A proline sits in the middle of this site, in an exposed loop between a cysteine and a run of valines. The target is a ferredoxin family protein from Acidithiobacillus, possibly just one domain of it, and the binder is a nanobody. Nothing here was assayed: structures and effects on binding alike are a model's predictions.

Target: MPHVITENCIMCRYGSCVDVCPVVCFHEGPNFMTIDPAECVDCGICVNACEANAIFPAAQLPPSLAHYQRLNEALSAVWPLVIEASGPLTDADAWNGAIGKLQHLVGRMNHSGG

Starting nanobody, numbered sequentially rather than by an antibody scheme: QVQLVESGGGLVQAGGSLRLSCTASGRTSGIRVTAWFRQAPGKERDRVSAINLRGGSTWYHDSVKGRFTISRDNAKNTVYLQMNSLKPEDTAVYYCAALDAEYLGRRSEYSYWGQGTQVTVSS

Predicted structure:
Amino acid sequence: MPHVITENCIMCRYGSCVDVCPVVCFHEGPNFMTIDPAECVDCGICVNACEANAIFPAAQLPPSLAHYQRLNEALSAVWPLVIEASGPLTDADAWNGAIGKLQHLVGRMNHSGG
Amino acid sequence: QVQLVESGGGLVQAGGSLRLSCTASGRTSGIRVTAWFRQAPGKERDRVSAINLRGGSTWYHDSVKGRFTISRDNAKNTVYLQMNSLKPEDTAVYYCAALDAEYLGRRSEYSYWGQGTQVTVSS
């Protein structure tokens, strides 16, 4: 089972997870990061690297966050794969721990069709 | 362009050890991940280990974990695979492959591939 990045990453996007991934499975959106489940090797190194504590093994995904599993898969299909994160968003620390962030997700339906 | 050349393969008895080398030449500054794959006759090519050259993180397939160690010598642009406690099931052509920051693909789209080196483990 792959790992899943979840809600607290939205508006934070710290990006430390990218630096520690041995296989480069992270895709970067405007204010969120996703894990490609087909590329993830389920090593778990990224869990403790994430300052937002947003990453879970899929098998341990809380029910209230279950919809992020499909979101990671879908957005990884359209967002660029990255090996160097763009860095934390300007107000990441202020948004860390905020609730109800799904409404703030940018770029869900936007892609070049590529 | 980047060229990858594997070396260090050969014939070894079960329980033995081999050290594979993967040396990169050309415009190597963009290489961020190097991985070892292997392909046994009649089987698909499988990834057995990988190393992220930025942070040094490593990964091993369960079938080789504890027996194989991936490492890097930055000065030589070389990645190694130390293979200990070899089993007949490890018999395969071993390939190194690299992900380049400039030409990232999806999974299975590593940017550069070596020509492979044969490893044969006899019982």
């Amino acid at each position: 089972m792959p790992h899943v990045i979840t809600e607290n990453c939205i508006m934070c996007r710290y990006g430390s997870c990218v630096d520690v991934c041995p296989v480069v499975c992270f895709h970067e959106g405007p204010n969120f990061m996703t894990i490609d489940p087909a590329e993830c090797v389920d090593c778990g190194i990224c869990v403790n690297a994430c300052e937002a504590n947003a990453i879970f093994p899929a098998a341990q995904l809380p029910p209230s966050l279950a919809h992020y599993q499909r979101l990671n898969e879908a957005l990884s299909a359209v967002w660029p794969l990255v090996i160097e994160a763009s860095g934390p968003l300007t107000d990441a620390d202020a948004w860390n721990g905020a609730i109800g962030k799904l409404q703030h997700l940018v770029g869900r339906m936007n892609h070049s069709g590529g | 362009q980047v060229q990858l050349v594997e070396s260090g393969g050969g014939l070894v008895q079960a329980g033995g050890s081999l050290r594979l080398s993967c040396t990169a030449s050309g415009r190597t500054s963009g290489i961020r991940v190097t991985a070892w794959f292997r392909q046994a006759p009649g089987k698909e090519r499988d990834r057995v280990s990988a190393i992220n050259l930025r942070g040094g993180s490593t990964w091993y397939h369960d079938s080789v974990k504890g027996r194989f160690t991936i490492s890097r010598d930055n000065a030589k642009n070389t990645v190694y695979l130390q293979m200990n406690s070899l089993k007949p099931e490890d018999t395969a052509v071993y390939y190194c492959a690299a992900l380049d920051a400039e030409y990232l693909g999806r999974r299975s789209e590593y940017s550069y591939w070596g020509q492979g080196t044969q490893v044969t483990v006899s019982s």

That proline is the target's P22. At the start, the binder's W59 rests against it and V41, while N52 and S57, also in CDR2, hydrogen bond to the target backbone just before it. The binder's V33 and L99 cover the target's V24, and R54 pairs with its D19 and E84. From CDR3, L104 lies along the target's L81, V82 and I83, and R106 reaches the backbone of A77.

## R107W/S108R

As long as R107W/S108R is included, the binder is predicted to fall far short of the starting design. Both CDR3 positions originally graze the target's E39. The tryptophan finds no stable partner, and the new arginine only brushes E39 and L81. Nearby, G105 gains a backbone hydrogen bond to the target's L81, but L104 comes off L81 and I83, and R106 loses its bond to A77. The bulkier pair probably displaces the loop.

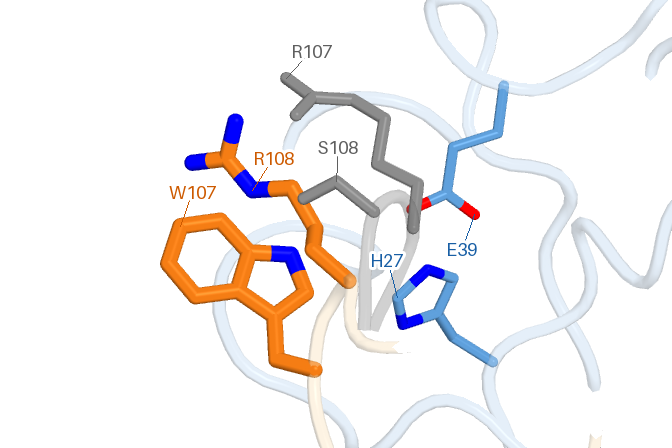
R107W/S108R near the target's H27 and E39, with the old binder laid onto the new pose, old side chains in gray, new ones in orange and target residues in blue. Each close-up shows one of several predicted models, with close polar atoms joined by dashes; the text goes by what most predictions agree on, which may be fewer bonds.

## R107K/S108Y

Introducing R107K/S108Y decreases the predicted affinity. Locally it looks attractive: K107 forms a salt bridge with the target's D36, and Y108 lies against V24, D36, E39 and L81, hydrogen bonding to H27 and D36. But the binder's R106 again lets go of A77. Fitting the ring may cost the loop more than the new contacts repay.

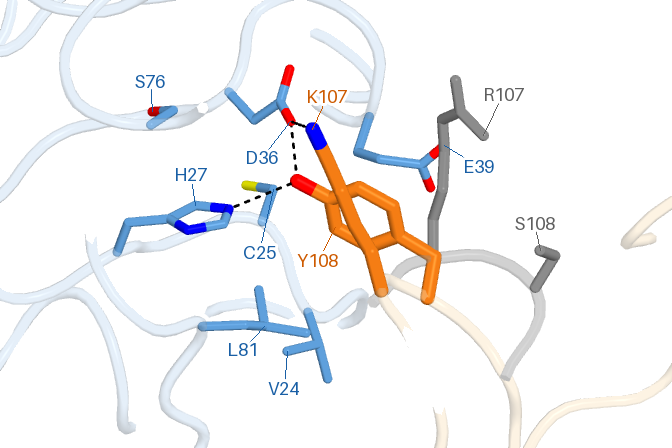
R107K/S108Y among the target's V24, H27, D36, E39 and L81, with the old binder laid onto the new pose.

## G55R/G105L

With G55R/G105L, the binder is expected to hold the target less avidly. In CDR2, R55 turns a glancing contact with the target's D19 into a salt bridge, while L105 in CDR3 only skims L81, as the glycine did. The contacts don't explain the loss. Glycine allows backbone angles that other residues resist, so either replacement could strain its loop.

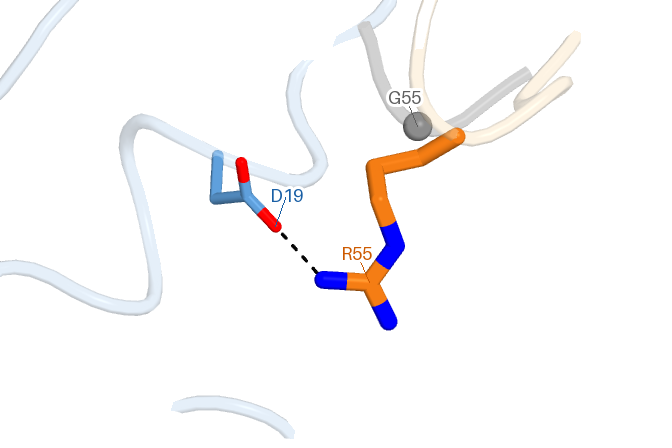
G55R beside the target's D19.

## G105F/R107V

The prediction for G105F/R107V is that binding is sharply down. The original CDR3 residues lightly touch the target, G105 at L81 and R107 at A38 and E39. The variant cannot be placed reliably, so there are no new contacts to read. A ring in place of glycine and a branched side chain close by may be more than this loop can accommodate.

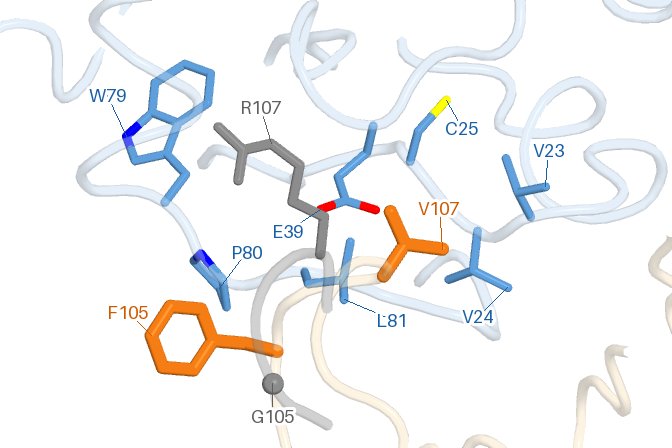
G105F/R107V laid onto the earlier design's pose, near the target's V24, E39 and L81.

## V33I/T58A

For V33I/T58A, modelled binding improves over the starting design. Position 33 in CDR1 gains one carbon and shifts its contact from the target's V24 to P22, a nonpolar surface well suited to isoleucine. A58 in CDR2 stays at the fringe of P22 and I45, like the threonine. The binder's S57 now settles against I45, while framework R47 leaves V23. A snugger fit around the proline is plausible, though the replacements cannot be credited separately. Both carry forward in the best design so far.

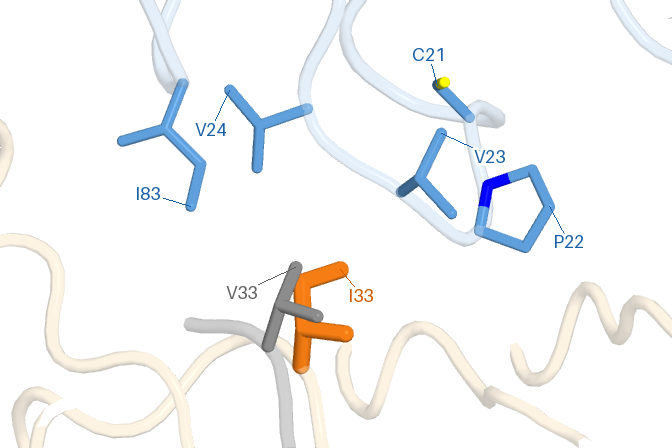
V33I beside the target's P22, V23 and V24.

## A101R/S108P

For the binder carrying A101R/S108P, predicted association is disfavored relative to the best design so far. In CDR3, R101 reaches the target's E84, where the alanine merely grazed I83. S108, which by now touches V24 and hydrogen bonds to E39, becomes a proline lying against E39 and L81. Meanwhile the binder's R54 loses its salt bridge to E84, and L104 slips off L81 and V82 as Y103 moves onto L81. The new arginine may be competing with R54, but either replacement could have shifted CDR3.

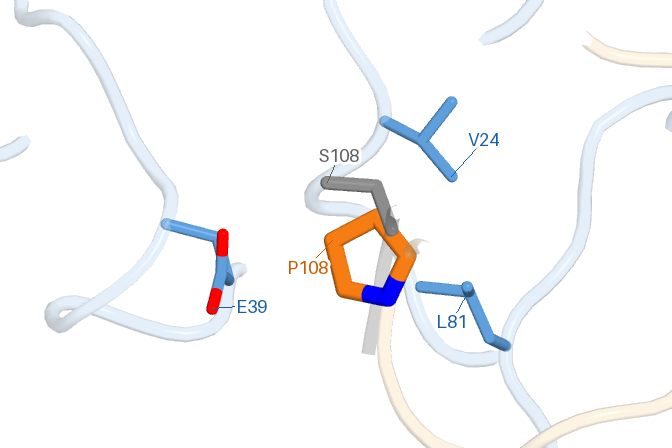
S108P beside the target's V24, E39 and L81.

## S57T/L99I

With S57T/L99I in place, the binder is predicted to track the best design so far closely. T57 in CDR2 trades the serine's hydrogen bond to the target's V20 backbone for nonpolar contact with V20, and keeps I45. I99 in CDR3 covers V24 as the leucine did. Both positions seem to tolerate a conservative change, but neither replacement is kept.

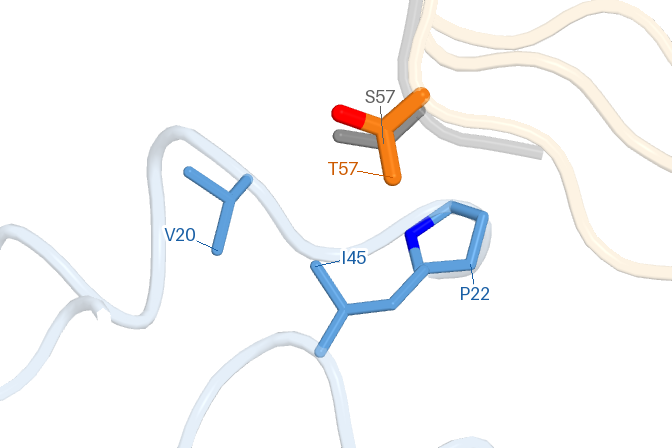
S57T among the target's V20, P22 and I45.

## N52H/R106L

Introducing N52H/R106L greatly lowers the computed affinity, and no dependable pose emerges. Both original residues hydrogen bond to the target's backbone, N52 from CDR2 to D19 and C21, and R106 from CDR3 to A77. Histidine has a different reach and geometry from an amide, and leucine's side chain cannot hydrogen bond at all. Two anchors probably go at once, in unknown shares.

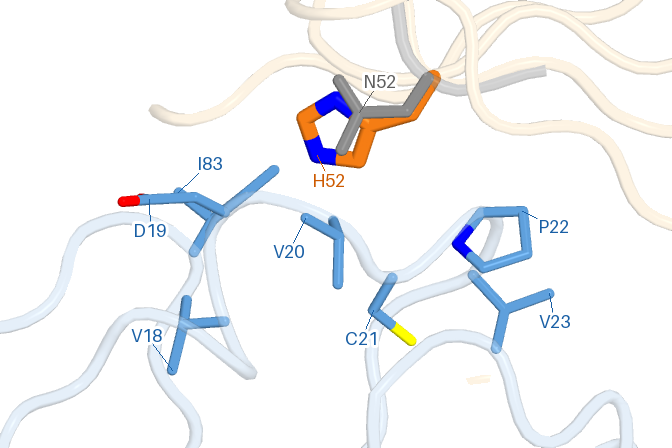
N52H laid onto the earlier design's pose, near the target's D19, C21 and P22.

## G55A/S108P

With G55A/S108P, the model expects the binder to grip the target more avidly. A55 lightly touches the target's D19 and V20, where the glycine had no lasting contact. P108 gives up the serine's hydrogen bond to E39 but nestles against V24, E39 and L81, and its ring may also steady CDR3. The binder's R54 loses its salt bridge to D19, apparently an affordable loss.

The same proline was in a losing variant with A101R, so its partner matters: that arginine may have been harmful, A55 may be helpful, or both. G55A/S108P joins V33I/T58A in the best design so far.

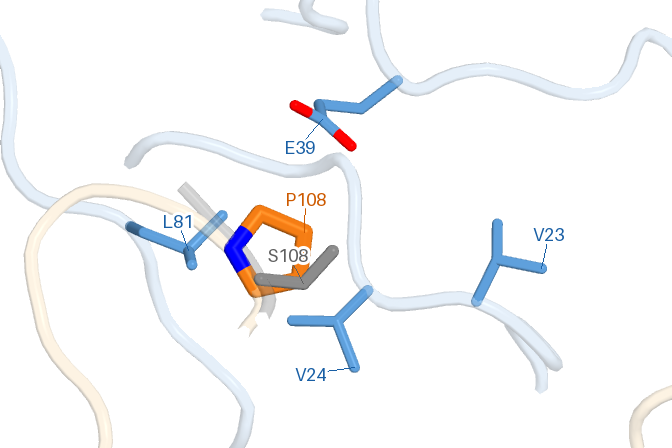
S108P among the target's V23, V24, E39 and L81.

## R32Y/N52T

R32Y/N52T sends predicted binding steeply down. R32 in CDR1 lies along the target's I83 and E84 and forms a salt bridge with E84; tyrosine contacts V24 and I83 but has no charge to offer. T52 touches P22 and loses the asparagine's bonds to the D19 and C21 backbone. The binder's L99 also leaves V24. New nonpolar contacts from I33, S57 and A101 seem poor compensation for the polar ones lost.

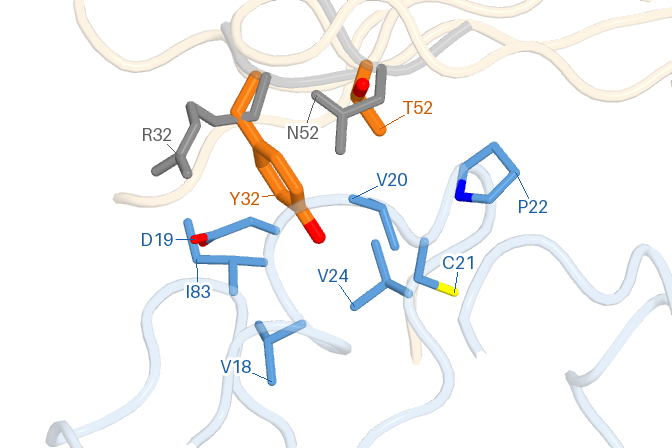
R32Y/N52T near the target's D19, C21, P22, V24 and I83.

## A50L/W59M

Under A50L/W59M, computed binding deteriorates badly versus the best design so far, and the complex has no trustworthy arrangement. In CDR2, A50 sits at the edge of the target's P22 and V23, and W59 covers P22 and V41. An aromatic face is a classic partner for a proline ring, and flexible methionine is an unlikely substitute. Leucine may also crowd the space that alanine leaves.

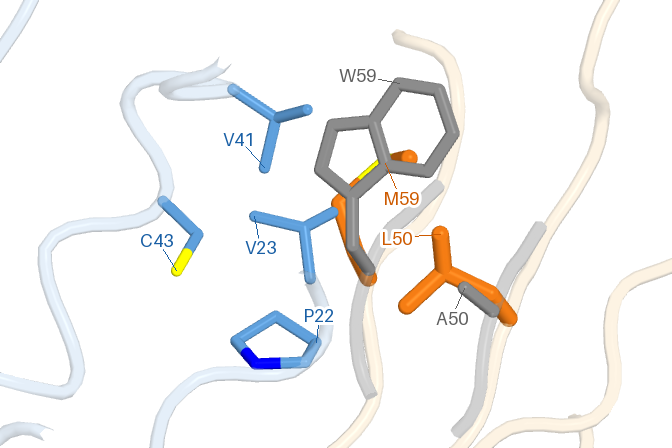
A50L/W59M around the target's P22, V23 and V41.

## I51S/G105A

For the binder carrying I51S/G105A, modelled association is less favorable than for the best design so far. Position 51 in CDR2 only brushes the target's P22 before and after, as position 105 does L81, so the contacts offer no explanation. I51 usually faces a nanobody's core, where serine would leave a gap, and even a methyl at 105 may hinder CDR3.

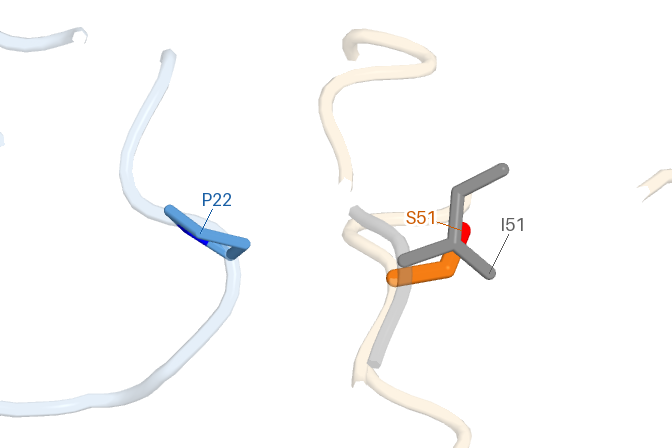
I51S near the target's P22.

## G105P/R106P

So long as it has G105P/R106P, the binder is expected to underperform the best design so far. R106 by now hydrogen bonds to the backbone of the target's S76, A77 and W79, at the end of a helix, where free carbonyls welcome a positive donor. P106 loses all of that and only skims H27 and L81, while P105 stays marginal at L81. Consecutive prolines may also force an awkward shape on CDR3.

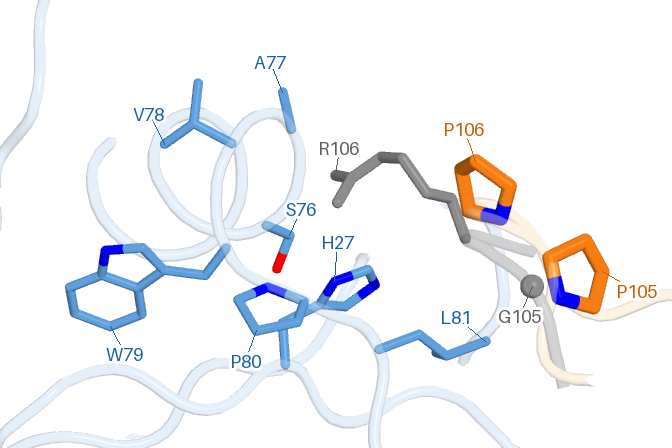
G105P/R106P near the target's H27, S76, A77, W79 and L81.

## S57Q/P108F

Introducing S57Q/P108F cuts the predicted affinity heavily. The longer Q57 touches the target's V20 and I45 but loses the backbone hydrogen bond. F108 keeps V24 and E39 and exchanges L81 for V23. The variant with T57 lost the same bond without penalty, so side-chain size at either position, or the loss of proline's rigidity, is a likelier cause.

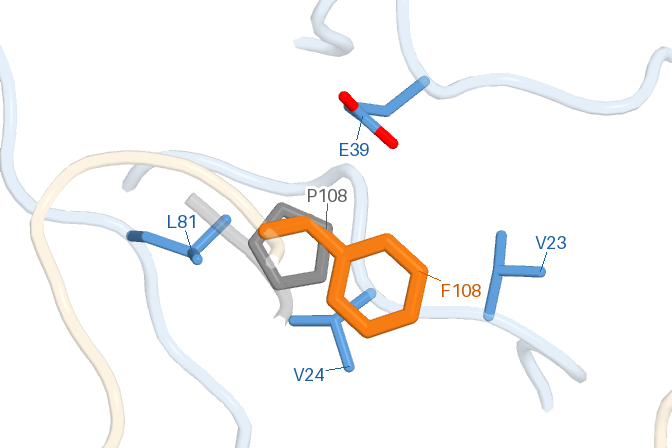
P108F among the target's V23, V24, E39 and L81.

## L99N/L104R

With L99N/L104R, the binder is predicted to bind far less avidly. Both CDR3 leucines cover hydrophobic target surface. N99 abandons V24 for I83, and R104 keeps V82 while losing L81 and I83. The binder's Y103 moves onto those two and A101 onto E84, without rescuing the variant. Since isoleucine was tolerated at 99, the likely problem is polar groups facing a greasy patch.

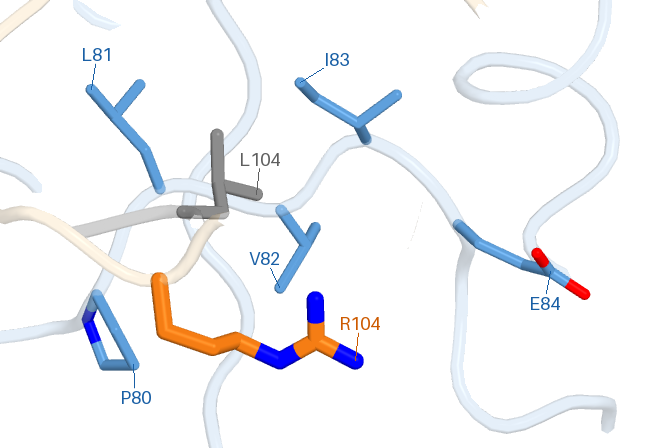
L104R along the target's L81, V82 and I83, with the old binder laid onto the new pose.

## R32S/A58N

The computed verdict on R32S/A58N is that binding is down by a wide margin. S32 still touches the target's I83 but loses E84 and the salt bridge. N58 remains peripheral to P22 and I45, and the binder's R106 adds a bond to the V78 backbone. Both variants that remove R32 fare very poorly, which points to its charge and reach, although each carries a second replacement.

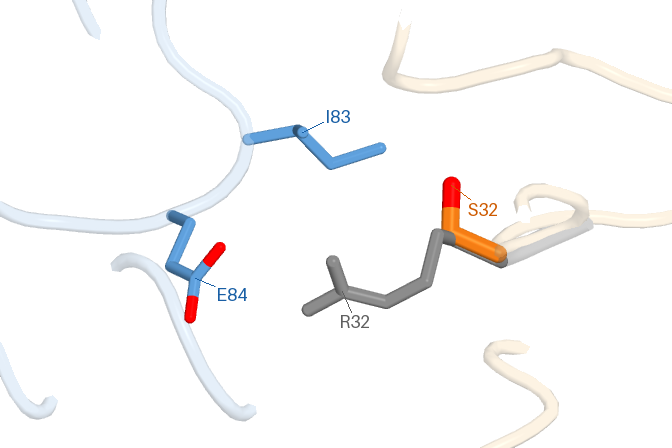
R32S beside the target's I83 and E84.

## A55D/S57N

For A55D/S57N, predicted binding weakens versus the best design so far. The contacts hardly change: D55 grazes the target's D19 and V20, and N57 preserves both the V20 backbone bond and the I45 contact. The binder's R54 even regains its salt bridge to D19. Repulsion between D55 and D19 is possible, but the variant with R55 also lost, so position 55 may simply prefer something small and neutral.

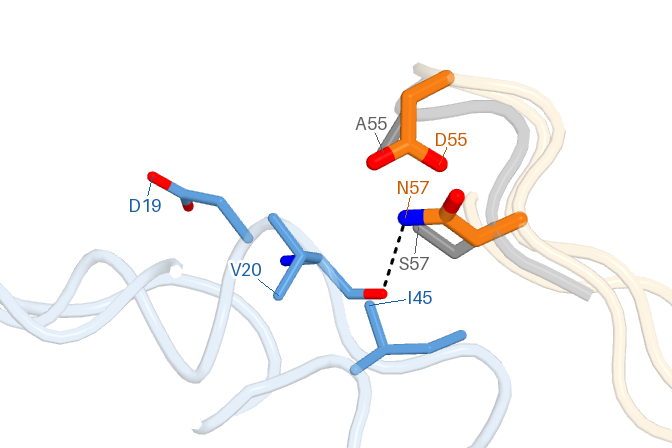
A55D/S57N beside the target's D19, V20 and I45.

## R106T/R107K

For the binder carrying R106T/R107K, association is computed to be less favorable than for the best design so far. Threonine is too short to reproduce the arginine's bonds to the target's S76, A77 and W79, and only brushes H27 and L81. K107 keeps its charge and stays marginal, near D36 and L81 instead of E39 and L81. The lost backbone bonds are the likelier cause.

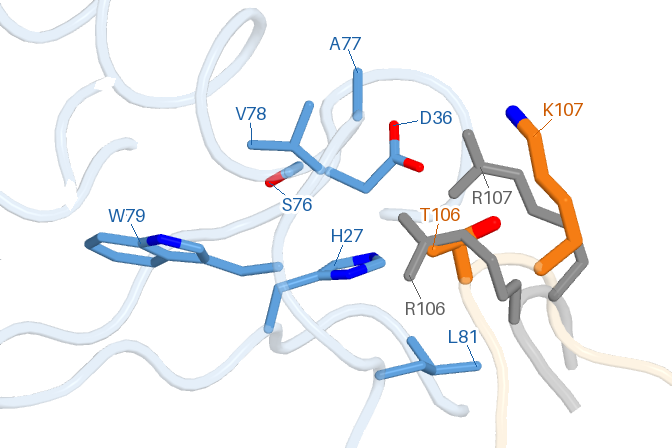
R106T/R107K near the target's H27, D36, S76, A77, W79 and L81.

## What the target wants

The best design overall carries V33I/G55A/T58A/S108P. It is predicted to bind far better than the start, with a confidently modelled interface.

Final nanobody: QVQLVESGGGLVQAGGSLRLSCTASGRTSGIRITAWFRQAPGKERDRVSAINLRAGSAWYHDSVKGRFTISRDNAKNTVYLQMNSLKPEDTAVYYCAALDAEYLGRRPEYSYWGQGTQVTVSS

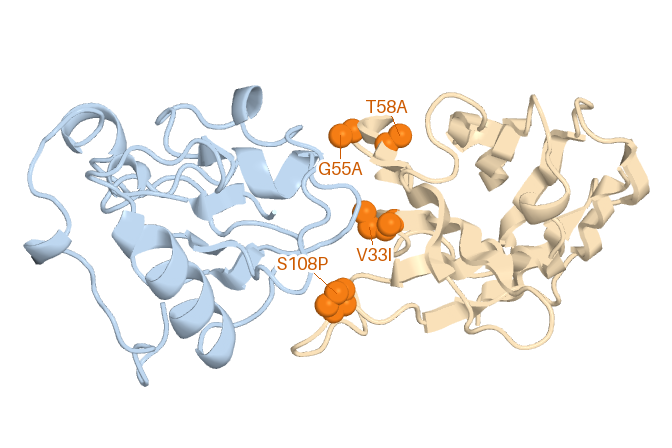
The whole final complex, with the target in pale blue, the binder in pale orange and side chains that differ from the start as orange spheres.

The predictions favor close nonpolar cover for the target's P22 loop and its L81 to I83 stretch. On the binder, that means aromatic W59 over P22 and V41, I33 against P22 and V24, leucine or isoleucine at 99 on V24, L104 along L81 to I83, and compact P108 against V24, E39 and L81. Framework R47 contacts V23.

Around this they favor precisely placed polar groups: the amide of N52 on the D19 and C21 backbone, R106 on the backbone of S76, A77 and W79, and R32 and R54 paired with E84. Small residues suit the margins, with alanine at 55 and 58, serine or threonine at 57, and glycine at 105.

They argue against large side chains at 108, polar ones at 99 and 104, and giving up R32, N52, W59 or R106. New salt bridges to the target's D19 or D36 do not rescue the variants that make them. Since every replacement comes paired with another, these preferences are firmest where several variants agree.